Substitutions in a nanobody directed at a DUF3126 family protein

The target is a DUF3126 family protein from Hyphomicrobiales, possibly a single domain of it: MKPEEIKKLDAYFKRMFGPSFAVRARPRKDDSCEVYRNDEFVGVVYLDDEDGDRSFNFSMAILDVDLDA

The starting nanobody, numbered sequentially along its chain, is: DVQLVESGGGLVHPGGSLRLSCAASGRPVSSWVMGWFRQAPGKDREFVAAINMRSGSTYYADSVQGRFTISRDNDKNSVYLQMNSLKPEDTAVYYCAAVPSRTIGRKPEEYDYWGRGTQVTVSS

Predicted starting complex, target first:
């Protein structure tokens, strides 16, 4: 993902979920970026550019143990 | 931006024990996955154990289950591998690895950051 796309995603996550969210580049992979909340890693955004229909898909794994707190 | 430094390797007789340490620096890893891989001469890098630094959940390769224990210290940004009942086939370079992930991966390509490795030799 391009730096300007990451900057726009960062602004979108802050707008959608609040200022505690941040989006960061991944050091080894350019097809995705990292999402944090108050410096806790929460998930990944993948670019889906299949057949020219561009979307950014956010994925967060929620473990069974996460549901008990 | 994250650096991993392993320590605690060495030479030990069969049946002996070693404790490996890995310290992460640059960024907090308290919400990441950290683990250990090993590579013997002429072989592929293989998964040993991993821990979810956030939840404390662990996973072990079958070959080390019951003999090795992975643990964490989030205050020290560190992970440890206690290796008991060591066998000659445990001889390898042991690598610390880390990745921002909420689930434990067992393949080397799932990890973003790697240490330089520490040699463990189990020999008479």
């Amino acid at each position: 993902m391009k730096p300007e796309e990451i900057k726009k995603l960062d602004a979108y996550f802050k707008r959608m979920f609040g200022p505690s969210f941040a989006v960061r580049a991944r050091p080894r992979k350019d097809d995705s970026c990292e999402v944090y909340r108050n410096d806790e890693f929460v998930g990944v955004v993948y670019l889906d550019d299949e057949d020219g229909d561009r979307s950014f898909n956010f994925s967060m794994a929620i473990l069974d143990v996460d549901l008990d707190a | 931006d994250v650096q991993l430094v392993e320590s605690g390797g060495g030479l030990v007789h069969p049946g002996g024990s070693l404790r490996l340490s890995c310290a992460a620096s640059g960024r907090p890893v308290s919400s990441w996955v950290m683990g250990w891989f090993r590579q013997a001469p002429g072989k592929d890098r293989e998964f040993v154990a991993a821990i979810n630094m956030r939840s404390g959940s662990t996973y072990y390769a079958d070959s080390v289950q019951g003999r090795f224990t992975i643990s964490r210290d989030n205050d020290k940004n560190s992970v440890y591998l206690q290796m008991n009942s060591l066998k000659p086939e445990d001889t390898a370079v042991y690598y610390c690895a880390a990745v921002p992930s909420r689930t434990i991966g067992r393949k080397p390509e799932e990890y973003d950051y790697w240490g330089r490795g520490t040699q463990v030799t189990v020999s008479s």

All structures and effects on binding described here are computed, and none has been measured.

The first variant, N52S in CDR2, is predicted to leave binding essentially unchanged. The binder's N52 only grazes target L63, and the shorter serine makes no persistent contact, so little appears to be gained or lost. The starting design remains the parent sequence.

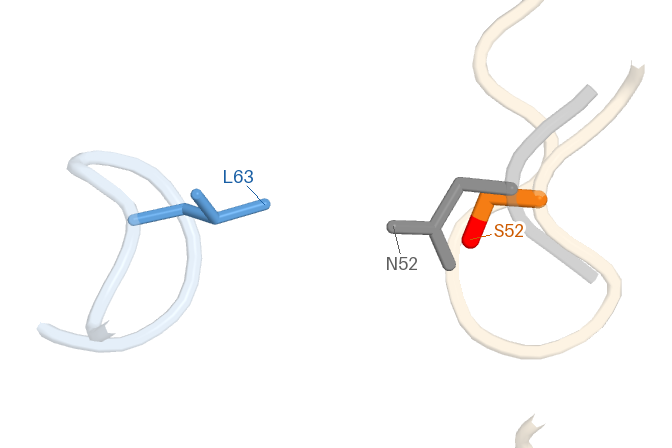
N52S near target L63, with the old side chain in gray, the new one in orange and the target in blue. These views use one predicted model apiece and draw its polar contacts as dashes; a bond that most other predictions lack is treated as absent in the text.

S31P in CDR1 is predicted to impair binding severely and is not retained. The binder's S31 rests against target E40 and hydrogen-bonds to the backbone of target F41, whereas the variant has no reliable modelled placement. Proline lacks both a hydroxyl and an amide hydrogen and constrains the loop, so it probably cannot reproduce this close polar fit.

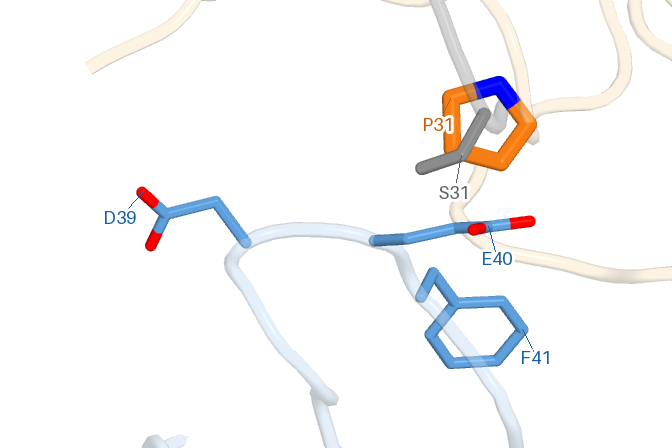
S31P with target D39, E40 and F41.

The CDR3 pair P100L/Y111E is expected to reduce affinity greatly. In the parent sequence, P100 lies against target E34 and F41, and the backbone of Y111 hydrogen-bonds to target R28. The variant finds no dependable docking position and is dropped. Leucine may crowd the space that proline fills, or glutamate may disturb the loop, but their effects cannot be separated.

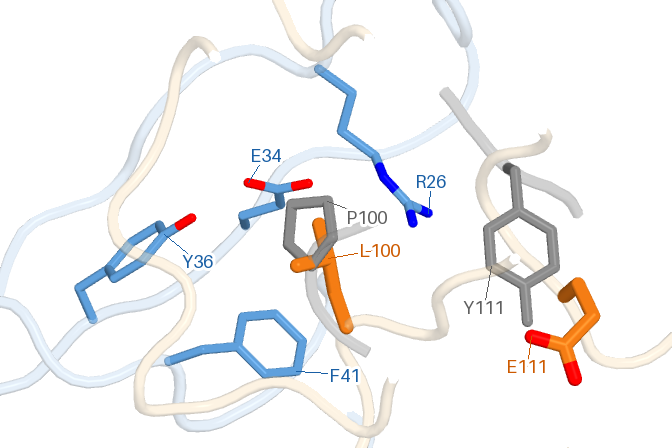
P100L/Y111E with target R26, E34, Y36 and F41.

With R54I/P100D, the nanobody is far less likely to bind, by the model, and the parent sequence stands. Isoleucine cannot form the salt bridge between R54 in CDR2 and target D66, while aspartate brings a negative charge to a position bordering the target's acidic E34 and hydrophobic F41. Either could explain why no convincing complex emerges.

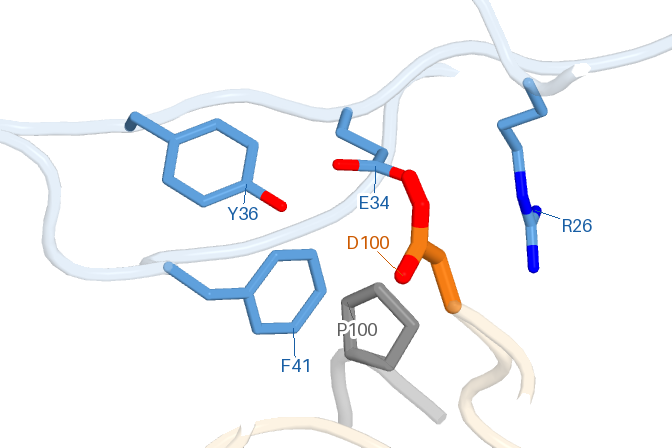
P100D with target R26, E34, Y36 and F41.

R27W/G105L, spanning CDR1 and CDR3, is predicted to improve binding and becomes the parent sequence. The binder's R27 forms a salt bridge with target E34 and a hydrogen bond with target Y36, but lies close to the like charge of target R24. Tryptophan gives up the polar interactions and that possible repulsion, resting instead against R24 and Y36, while binder W32 gains a hydrogen bond to Y36. Neither glycine nor leucine at binder position 105 holds a lasting contact. This variant alone does not show which substitution helps.

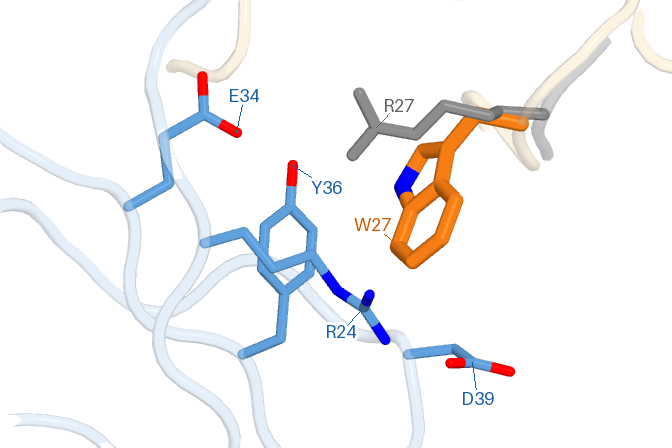
R27W with target R24, E34, Y36 and D39.

N52P is computed to be unfavorable and is set aside. The binder's faint contact with target L63 disappears, as does the hydrogen bond from W32 to target Y36, although R54 gains a salt bridge with target E40 and the E110 backbone a hydrogen bond with target K29. Since serine is tolerated here, the penalty more plausibly comes from proline's constraint on CDR2 than from losing the asparagine.

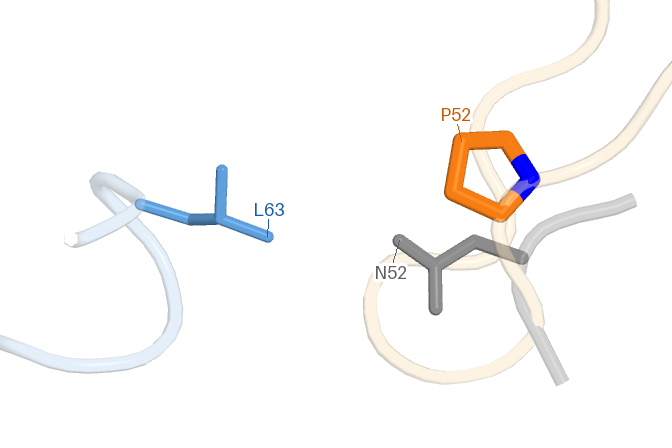
N52P beside target L63.

The CDR3 variant R102E/D112Q is predicted to bind much more weakly, with no credible bound arrangement, and is discarded. The binder's R102 forms salt bridges with target E40 and D66, lies along F41, V42, M60 and A61, and hydrogen-bonds to the backbone of F41 and A61. Glutamate would put a negative charge into this acidic site. The binder's D112, although near target E34, pairs with target R26 and K29 and contacts R28, and neutral glutamine cannot keep those salt bridges. Both substitutions thus remove charge complementarity, in unknown proportions.

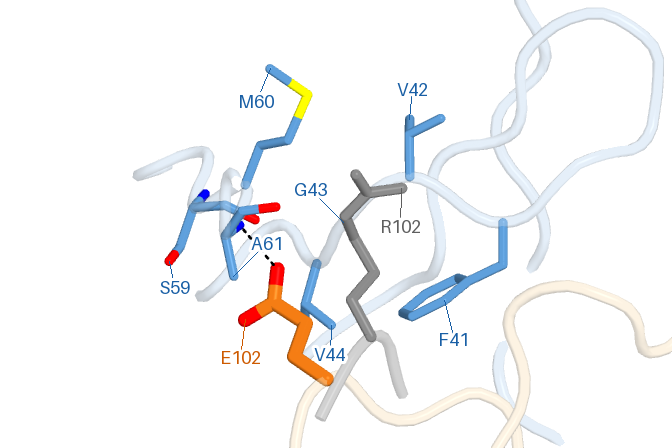
R102E with target F41, V42, M60, A61 and neighboring residues.

For S31N/Y111G, the expected loss of affinity is large, and the parent sequence is kept. The binder's S31 fits against target E40 and F41 and bonds to the F41 backbone, where asparagine may be too bulky. Its Y111 has no stable target contact in this parent, but glycine could loosen CDR3. The model cannot place the variant with confidence, leaving both explanations open.

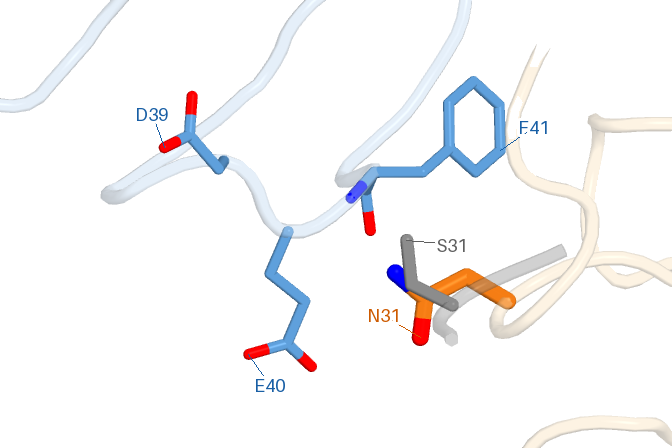
S31N with target D39, E40 and F41.

The reversion W27R is expected to enhance affinity and is carried forward. Arginine exchanges the tryptophan's packing against target R24 and Y36 for the salt bridge to E34 and hydrogen bond to Y36, suggesting that polar pairing suits this site better. Binder R54 also gains packing and a salt bridge with target E40, and binder Y113 shifts from target P27 to R28. The new parent sequence differs from the start only by G105L, which isolates that substitution as favorable in the model. Direct contacts do not explain its benefit, though leucine might steady CDR3.

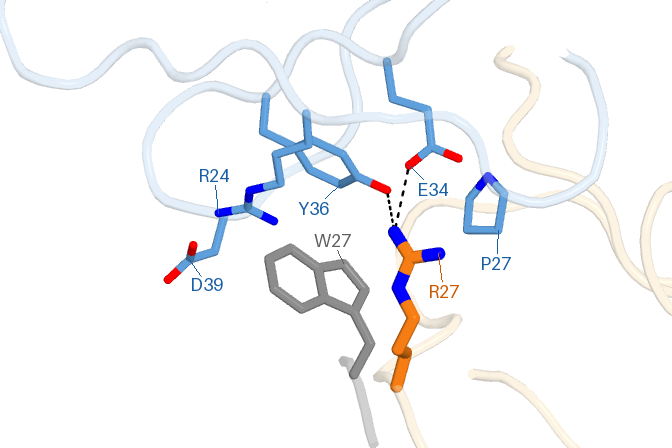
W27R with target R24, P27, E34, Y36 and D39.

M53W in CDR2 is predicted to impair binding and is not adopted. Neither side chain engages the target consistently, yet binder R27 loses its hydrogen bond to target Y36 and binder R54 its salt bridge to target E40. These losses may be signs of the bulky indole shifting the loops rather than the cause of the decline.

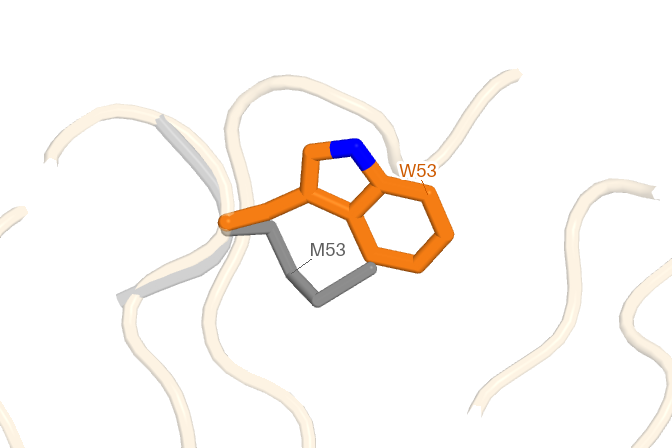
M53W, with no target residue near enough to be drawn.

R54L/P100Y is computed to be strongly unfavorable, yielding no trustworthy complex, so the parent sequence is unchanged. Leucine removes the charge with which binder R54 pairs with target E40 and D66. Tyrosine is much larger than the proline seated against target E34 and F41 and may not fit there. Again, neither substitution is isolated.

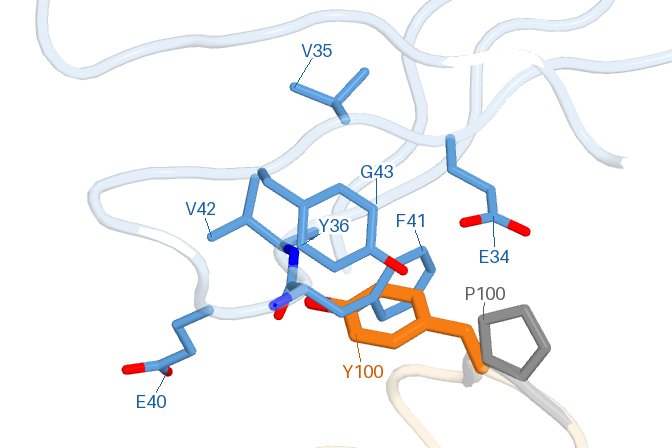
P100Y laid onto the parent's pose, with target E34, Y36, E40, F41 and neighboring residues.

R27E/S55N is predicted to bind about as tightly as the parent sequence, which stays in place. Binder position 27 gives up target E34 and Y36 and forms a salt bridge with target R24 instead, so the oppositely charged residues nearby apparently offer a partner to either charge. In CDR2, N55 brushes target L63 and V65, where serine had no regular contact. Binder S31 loses its packing against target F41, and binder R54 its interactions with target E40. Gains and losses may roughly cancel.

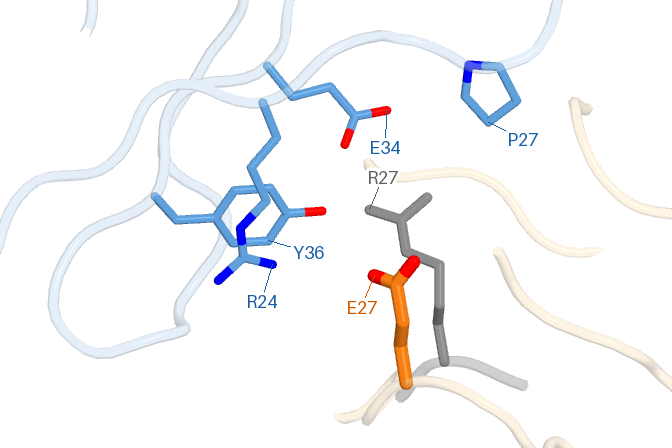
R27E with target R24, P27, E34 and Y36.

By the model, R102Y/Y113K in CDR3 is much less likely to bind, and it is abandoned. Tyrosine could offer hydrophobic surface to target F41, V42 and M60, but cannot replace arginine's salt bridges with E40 and D66. Lysine puts a positive charge where the binder's Y113 ring leans on target R28. Either mismatch could account for the lack of a well-defined complex.

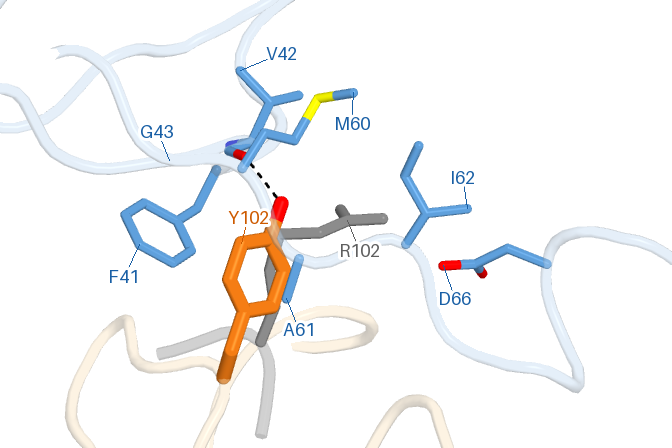
R102Y with target F41, V42, M60, A61, D66 and neighboring residues.

A sharp fall in affinity is expected for S31G/P100V, which is also passed over. Glycine removes the serine side chain that meets target E40 and F41, while valine replaces the rigid ring lying against target E34 and F41. No binding geometry is dependably predicted, which suggests that even modest changes around F41 are costly, although one substitution could be wholly responsible.

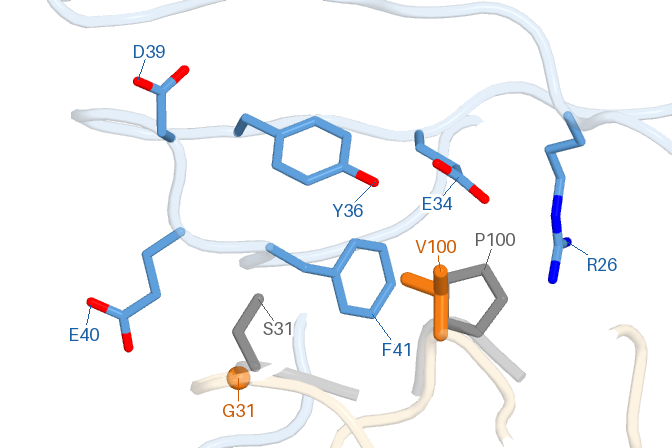
S31G/P100V with target R26, E34, Y36, D39, E40 and F41.

S101G/D112E in CDR3 is predicted to impair binding greatly, and the parent sequence is retained. The binder's S101 only skims target F41, but glycine would add flexibility between P100 and R102. Glutamate preserves the charge of D112, yet its extra length may misalign the salt bridges to target R26 and K29 or worsen repulsion from target E34. With the variant's placement unresolved, these remain conjectures.

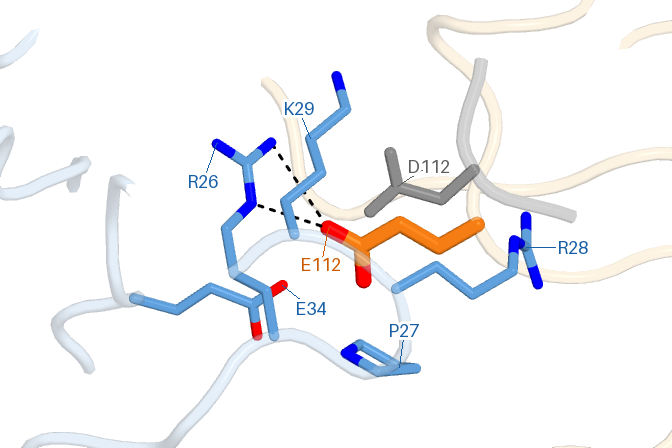
D112E with target R26, P27, R28, K29 and E34.

The CDR3 substitutions E109W/Y111D are computed to be highly unfavorable and are not kept. Both original binder residues make only marginal contact with target K29, so the parent's contacts do little to explain why the variant fails to dock convincingly. An effect on the shape of the loop is possible.

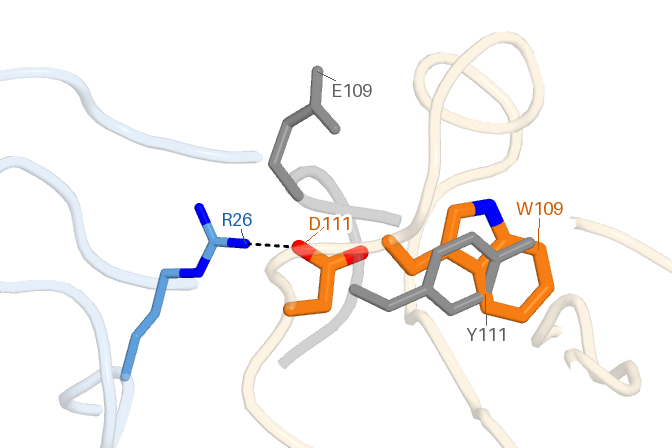
E109W/Y111D with target R26.

N52S/V99G is predicted to bind more tightly and becomes the parent sequence. The binder loses slight contacts between N52 and target L63 and between V99, in CDR3, and target R26. Its R27 hydrogen bond to target Y36 and R54 salt bridge to target E40 also go, so neither seems essential. Meanwhile, the backbones of binder E109 and Y111 gain hydrogen bonds to target K29. Glycine may let CDR3 settle toward that lysine, and the earlier neutrality of N52S fits this reading, but V99G is never tested alone.

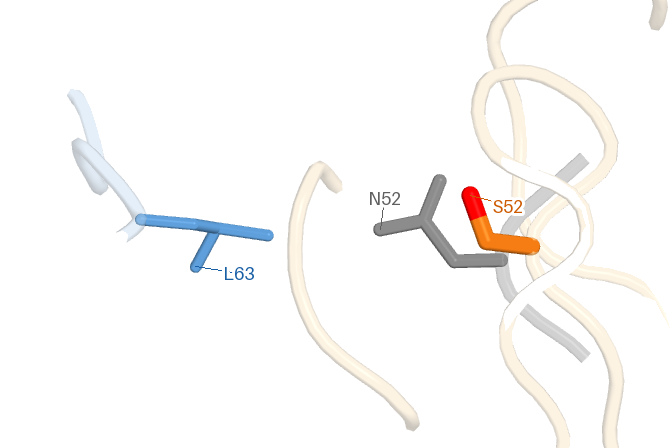
N52S next to target L63.

R27Q/T103G is expected to reduce affinity substantially, gives no assured docking position, and is left behind. Glutamine forfeits the salt bridge from binder R27 to target E34, while glycine removes a CDR3 threonine that lightly touches target A61 and L63. Because tryptophan and glutamate at position 27 both allow a modelled complex, added flexibility beside R102 is a plausible cause, though unproven.

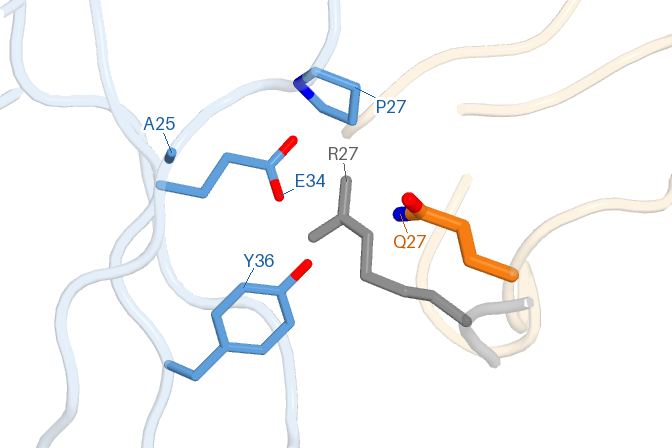
R27Q with target A25, P27, E34 and Y36.

Y111D alone is predicted to weaken binding drastically and is not taken up. The binder's Y111 hydrogen-bonds to target K29 through its backbone, which aspartate could in principle also do, yet no reliable complex is found. The contacts therefore leave the result unexplained. Tyrosine may support the conformation of CDR3, which would also fit the poor predictions for the pairs containing Y111E, Y111G or Y111D.

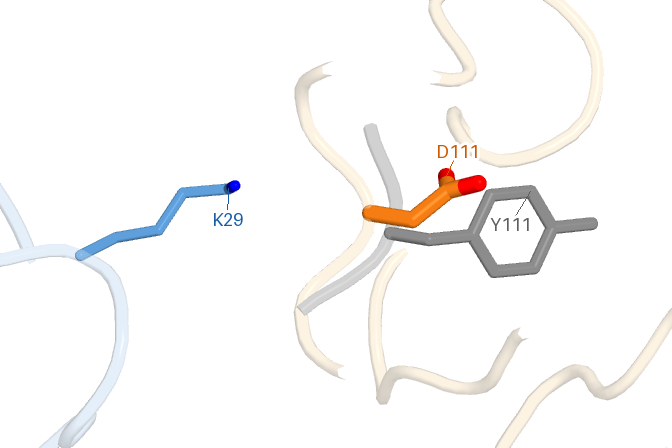
Y111D laid onto the parent's pose, with target K29.

The best design overall carries N52S/V99G/G105L and is predicted to bind far more tightly than the starting nanobody, with moderate confidence in its modelled interface. Its sequence is: DVQLVESGGGLVHPGGSLRLSCAASGRPVSSWVMGWFRQAPGKDREFVAAISMRSGSTYYADSVQGRFTISRDNDKNSVYLQMNSLKPEDTAVYYCAAGPSRTILRKPEEYDYWGRGTQVTVSS

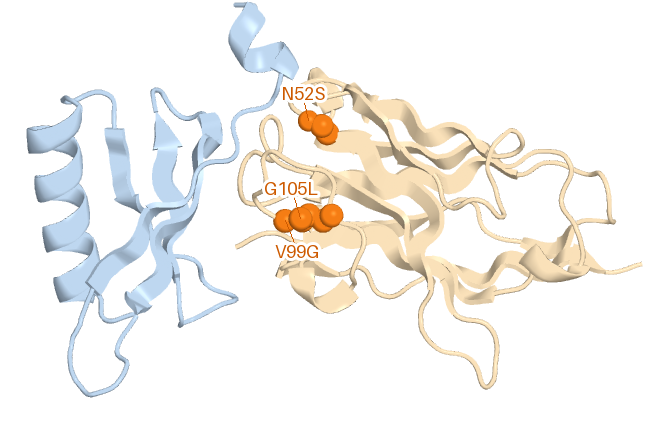
The final complex, with the target in pale blue, the binder in pale orange and the side chains that differ from the start as orange spheres.

The predictions favor a binder that meets the target's acidic residues with arginine and fits closely around its F41. Binder R102 makes the most extensive interactions, pairing with target E40 and D66 while lying along F41, V42, M60 and A61, and binder R54 also pairs with D66. Beside F41, the model appears to prefer a small hydroxyl side chain at binder position 31 and a compact proline at position 100. The target's basic loop of R26, R28 and K29 is matched by binder D112, the ring of Y113, the backbones of E109 and Y111, and a salt bridge from framework D1 to R28. Binder W32 hydrogen-bonds to target Y36, while position 27 is more permissive, with arginine toward target E34 preferred over tryptophan. Much of this evidence comes from paired substitutions, so the individual requirements are inferred.

The predicted gains come from positions without steady target contacts, through leucine at binder position 105 and the combination of serine at 52 with glycine at 99. The single substitutions that the predictions argue against are proline at 31 or 52, tryptophan at 53 and aspartate at 111. More tentatively, they also discourage removing the charges at 54, 102 and 112, replacing P100, or introducing glycine on either side of R102.